Engineer: The target is a putative MarR family transcriptional regulator from Micrococcales, and the binder is a 93-residue minibinder.

Target sequence: METTSTDAHTAGGAPDLGALAVELRLACMRISRRVRFESTDDQLPPHQFSVLARLDAGVSTPGGLAAVERVSAPSMTRTVAALTQAGLVDRQPHPSDGRQVLLTLTPRGRRLLRDVRARRDLWMSVRLAELDAADVHLLAQAAPLLARVAAQ

Starting binder: SLDAEYDLLIATLDDLMKEITASVENMTPKAAKEMKKLKKKLKKLRKEVKKGKKEGKYSKKDLKKIFRKAADEIYAILEGDKKEKEKEEAEKQ

Where do they meet?

Analyst: Along a mostly helical stretch of the target, from about Arg111 to Val136, that mixes charged and nonpolar side chains. Any residue numbered above 100 belongs to the target. All structures and binding effects here are computed predictions rather than laboratory measurements. Each step is compared with the parent sequence, the best design up to that point.

Engineer: Is A22W with Y75R beneficial, detrimental or neutral?

Analyst: Detrimental, by prediction. In the parent sequence, the binder's Tyr75 lies against Trp123 and Val126 and hydrogen-bonds to Glu130, while its Ala22 grazes Ala118. The variant has no reliable modelled placement, and neither replacement can be blamed alone.

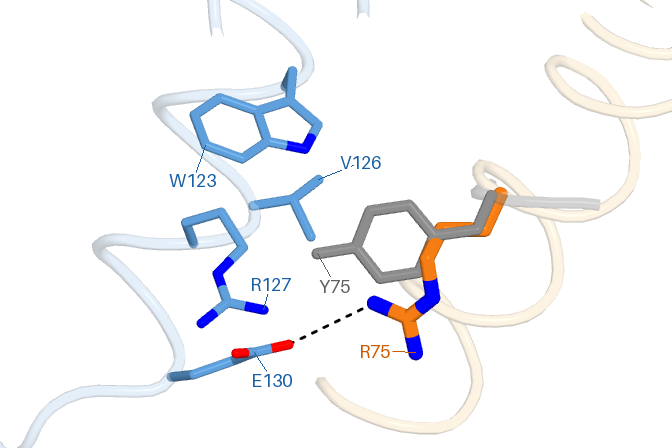
Y75R beside target Trp123, Val126 and Glu130, with the old side chain gray, the new one orange and target residues blue. In every panel, a dashed line is a polar contact in that particular model; the text counts only contacts that most of the models share.

Engineer: How do E5L and F67M affect binding strength?

Analyst: Predicted strength decreases. The binder's Glu5 hydrogen-bonds to the Ala133 backbone, though it sits near the like-charged Asp132, and its Phe67 covers Val126, Ala129 and Glu130. How the variant docks is uncertain, so the cause stays open.

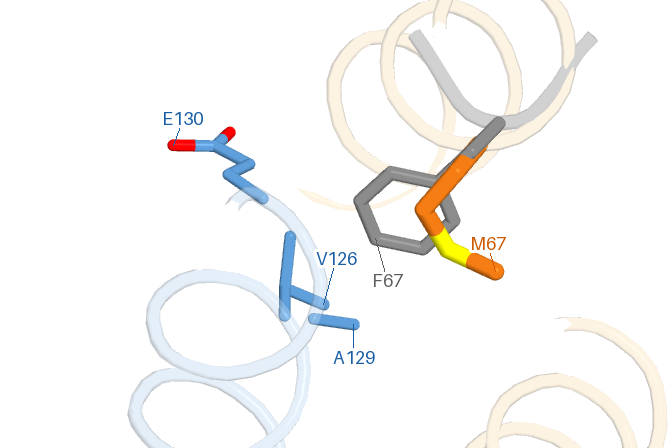
F67M near target Val126, Ala129 and Glu130, with the variant overlaid on the parent's pose.

Engineer: Is binding preserved with L16F and K64I?

Analyst: No, it is predicted to be reduced. The binder's Leu16 only brushes the target, but its Lys64 bonds to the Glu130 backbone and forms a salt bridge with Asp132. An isoleucine side chain can do neither, which may matter, although no trustworthy pose is available to support that.

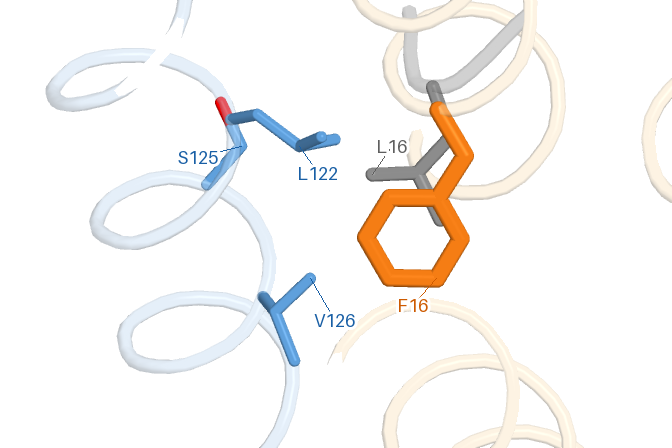
L16F near target Leu122, Ser125 and Val126, with the variant overlaid on the parent's pose.

Engineer: Which label fits F67Y alone?

Analyst: Detrimental, in the prediction, so the starting binder remains the parent sequence. Tyrosine adds a hydroxyl to a helix 3 ring that rests on Val126, Ala129 and Glu130. That group may be hard to accommodate, but its position cannot be assigned with confidence.

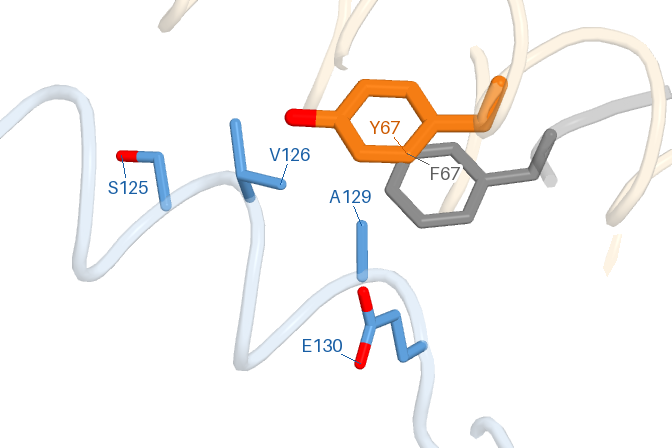
F67Y beside target Ser125, Val126, Ala129 and Glu130.

Engineer: What does E19I do to binding strength?

Analyst: Predicted strength increases greatly, and this becomes the parent sequence. Glu19, on binder helix 1, lies against Asp121 and Leu122 and hydrogen-bonds to Ser125. Isoleucine gives up that bond, keeps the packing and reaches Ala118. It probably helps by removing a negative charge beside Asp121 and giving Leu122 a nonpolar partner.

Elsewhere on the binder, Asp15 takes over the Ser125 bond, Ala22 meets Arg114 and Glu25 meets Arg111. Its Lys64 loses the Asp132 salt bridge, and its Tyr75 leaves Trp123.

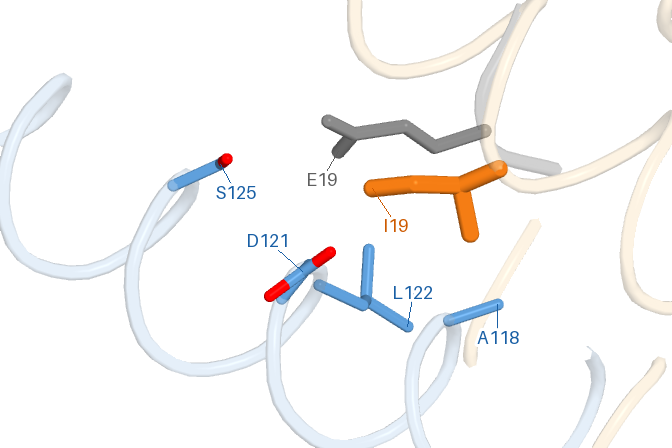
E19I among target Ala118, Asp121, Leu122 and Ser125.

Engineer: Does binding survive D15Q with L16F?

Analyst: It is preserved and improved in the model, and both replacements carry forward. On binder helix 1, Gln15 hydrogen-bonds to Ser125 as aspartate does. Phe16 settles against Leu122 and Val126, whereas leucine only skims Leu122. Fuller nonpolar packing is a plausible reason, but this step does not separate the two replacements.

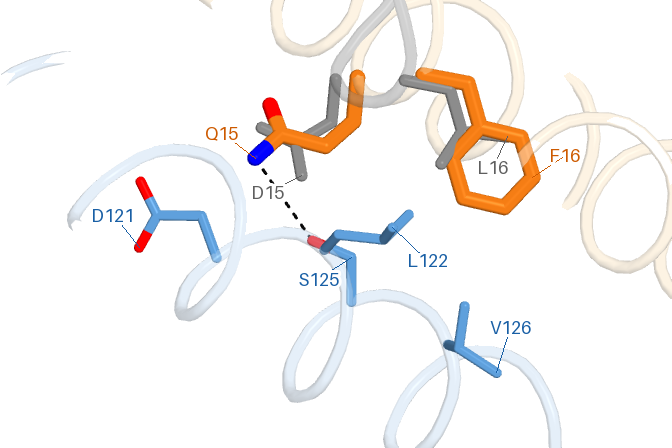
D15Q and L16F beside target Asp121, Leu122, Ser125 and Val126.

Engineer: How would you classify E25D?

Analyst: Neutral, as computed, so the parent sequence stays. The shorter acid in the binder's loop keeps the Arg114 salt bridge and touches Arg111. The binder's Asn26 loses its bond to the Arg111 backbone and its Arg68 loses a salt bridge with Glu130, with little apparent net cost.

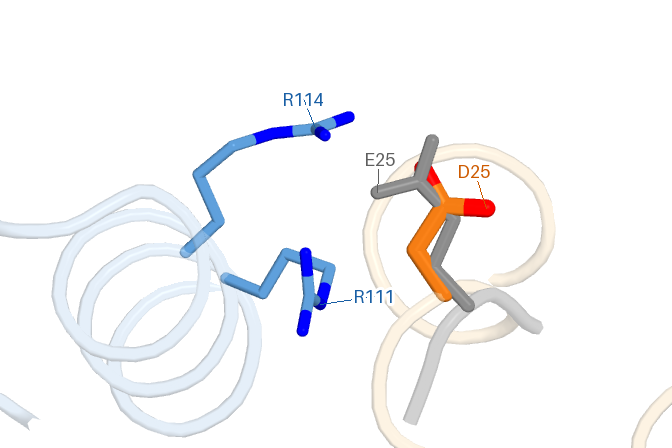
E25D beside target Arg111 and Arg114.

Engineer: What is the impact of T12F with L78W?

Analyst: Modelled binding strength increases, and both join the parent sequence. On binder helix 1, Thr12 contacts Ala129, while Phe12 spans Ser125, Leu128 and Ala129. On helix 3, Leu78 hardly reaches the target, while Trp78 lies across Ala118, Arg119 and Leu122. The larger rings probably cover surface that the smaller residues leave open, though their separate shares are unknown.

The binder's Ser23 and Asn26 also gain hydrogen bonds to Asp115, and its Glu25 backbone bonds to Arg111. In exchange, its Gln15 loses the Ser125 bond, Phe16 leaves Val126 and Asn26 releases the Arg111 backbone.

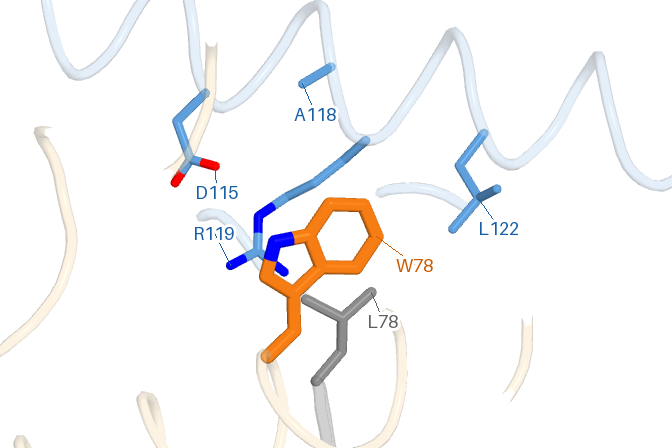
L78W beside target Asp115, Ala118, Arg119 and Leu122.

Engineer: Is binding preserved in the E5Q variant?

Analyst: No, predicted binding is reduced. The binder's Glu5 rests on Ala133 and bonds to its backbone, whereas Gln5 makes only glancing contact with Asp132 and Ala133. The binder's Lys64 also loses a bond to the Ala129 backbone. Removing a charge near Asp132 might look helpful, but the carboxylate may be the better hydrogen-bond partner here. Glu5 stays.

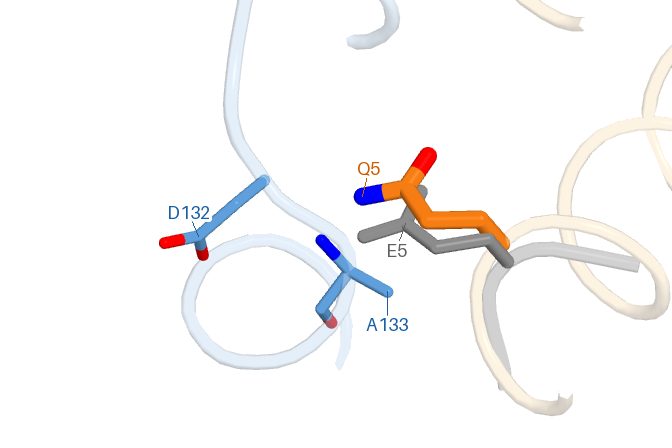
E5Q beside target Asp132 and Ala133.

Engineer: Is F16I with E25W beneficial, detrimental or neutral?

Analyst: Detrimental, according to the prediction, so neither is kept. The binder's Ile16 scarcely reaches Leu122, which Phe16 packs against. Its Trp25 gives up the Arg114 salt bridge but contacts Arg111, Leu112 and Asp115 and bonds to the Arg111 backbone. Among other shifts, the binder's Phe12 trades Leu128 for Val126 and its Asn26 loses packing. The new contacts apparently fail to repay the losses, and either replacement could be responsible.

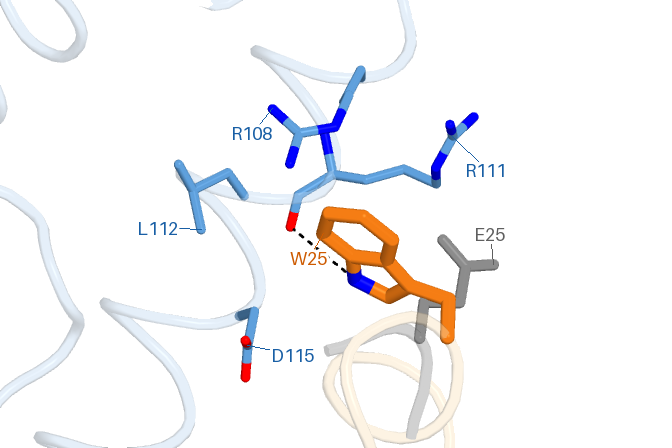
E25W near target Arg111, Leu112 and Asp115, with the parent overlaid on the variant's pose.

Engineer: How does binding strength respond to E25L with A71K?

Analyst: It is predicted to be essentially unaffected, and the parent sequence stands. The binder's Leu25 keeps the backbone bond and packing with Arg111 but loses the Arg114 salt bridge. On helix 3, Lys71 leans on Val126, which alanine only grazes. Either the salt bridge matters little or the replacements offset each other.

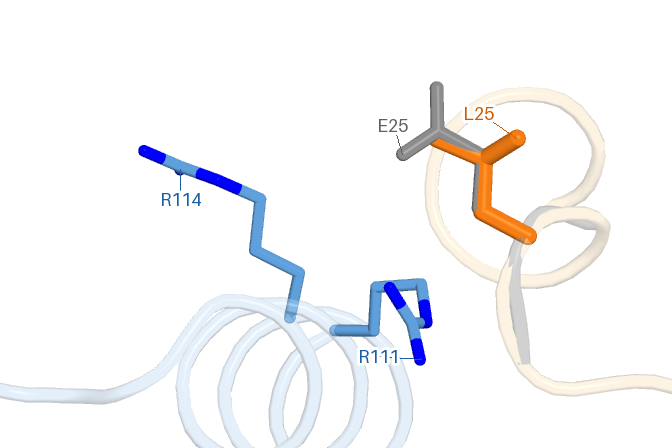
E25L beside target Arg111 and Arg114.

Engineer: Does binding hold up with Q15M and K64M?

Analyst: No, it is expected to weaken, so both are dropped. Binder position 15 stays at the fringe of Asp121 and Ser125 either way. The binder's Lys64 hydrogen-bonds to the backbones of Ala129 and Leu131, and methionine has no amino group to do that. This is a likely cause, though not isolated. Hydrogen bonds from the binder's Glu5, Ser23 and Asn26 also disappear.

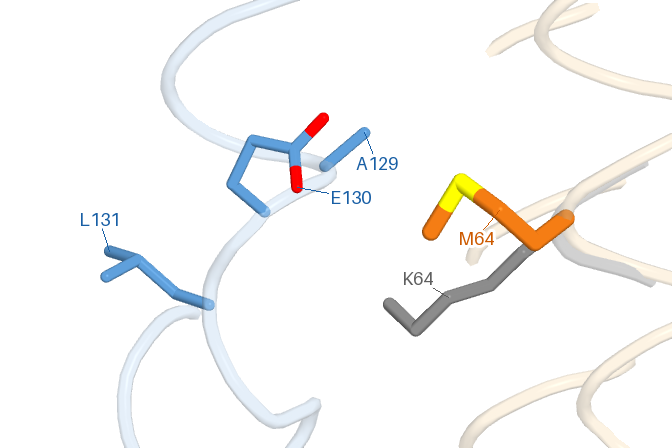
K64M beside target Ala129, Glu130 and Leu131.

Engineer: Which label goes to F67M with Y75W?

Analyst: Strongly detrimental, by prediction, and neither is kept. On binder helix 3, Met67 retains Ala129 but loses Val126, while Trp75 keeps Leu122 and adds Trp123. The binder's Ser23 and Asn26 lose their Asp115 bonds, and its Glu25 backbone releases Arg111, although Asn26 gains a bond to that residue's backbone. Losing one ring or enlarging the other may shift how the whole binder sits.

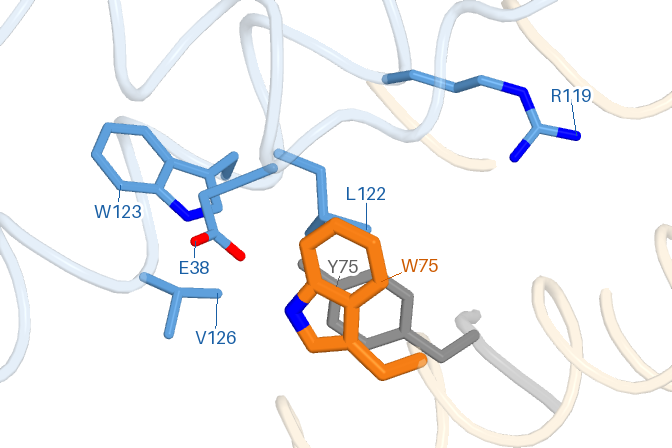
Y75W beside target Arg119, Leu122, Trp123 and Val126.

Engineer: What happens to binding strength with E25L and F67Y?

Analyst: Computed strength decreases sharply, so the parent sequence stays. The binder's Tyr67 gains hydrogen bonds to Glu130 and to the backbones of Ala129 and Glu130, but leaves Val126. Its Leu25 has no lasting target contact, and its Ser23 loses the Asp115 bond. F67Y is unfavorable alone in the starting binder, and E25L is tolerated alongside A71K, so suspicion falls on the tyrosine. Extra hydrogen bonds need not compensate for lost nonpolar packing.

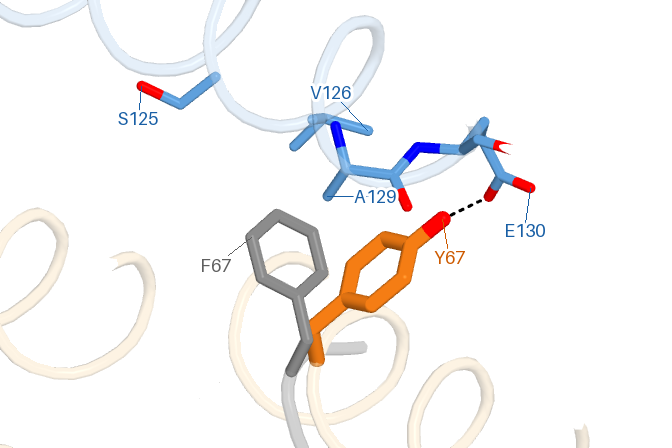
F67Y beside target Ser125, Val126, Ala129 and Glu130.

Engineer: Is binding preserved with A22G?

Analyst: No, it is reduced in the model, so alanine stays. The binder's Ala22 lightly brushes Arg114, Asp115 and Ala118, and glycine brushes only Arg114. In the neighboring binder loop, Glu25 loses its backbone bond to Arg111 and Asn26 its bond to Asp115. Flexible glycine may loosen the end of helix 1 that positions this loop.

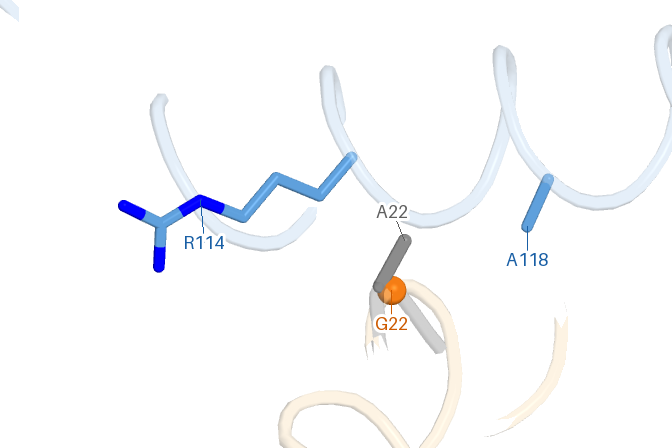
A22G beside target Arg114 and Ala118.

Engineer: Which design is best overall?

Analyst: The one carrying T12F, D15Q, L16F, E19I and L78W. It is predicted to bind far better than the start, with a confidently modelled interface.

Final binder: SLDAEYDLLIAFLDQFMKIITASVENMTPKAAKEMKKLKKKLKKLRKEVKKGKKEGKYSKKDLKKIFRKAADEIYAIWEGDKKEKEKEEAEKQ

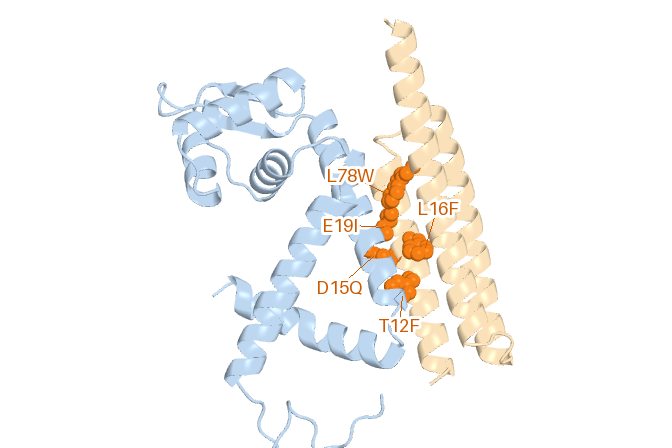
The final complex, with the target pale blue, the binder pale orange and side chains that differ from the start as orange spheres.

Engineer: What does this target want from a binder?

Analyst: The predictions favor nonpolar coverage of the target helix from Ala118 to Ala129, centered on Leu122. On the binder, isoleucine in place of an acid at 19 has the clearest support. Aromatic rings at 12, 16 and 78 are favored too, though each comes from a paired replacement. The binder's Phe67 covers Val126 and Ala129, its Ile74 and Tyr75 meet Leu122, and its Leu8 reaches Ala133 and Val136.

Around that core, they favor polar binder residues: Glu5 and Lys64 bonding to the target backbone, and Ser23 and Asn26 bonding to Asp115. Position 25 appears more tolerant. They argue against glutamine at 5, glycine at 22 and tyrosine at 67 and, less directly, against methionine at 67 or a nonpolar residue at 64.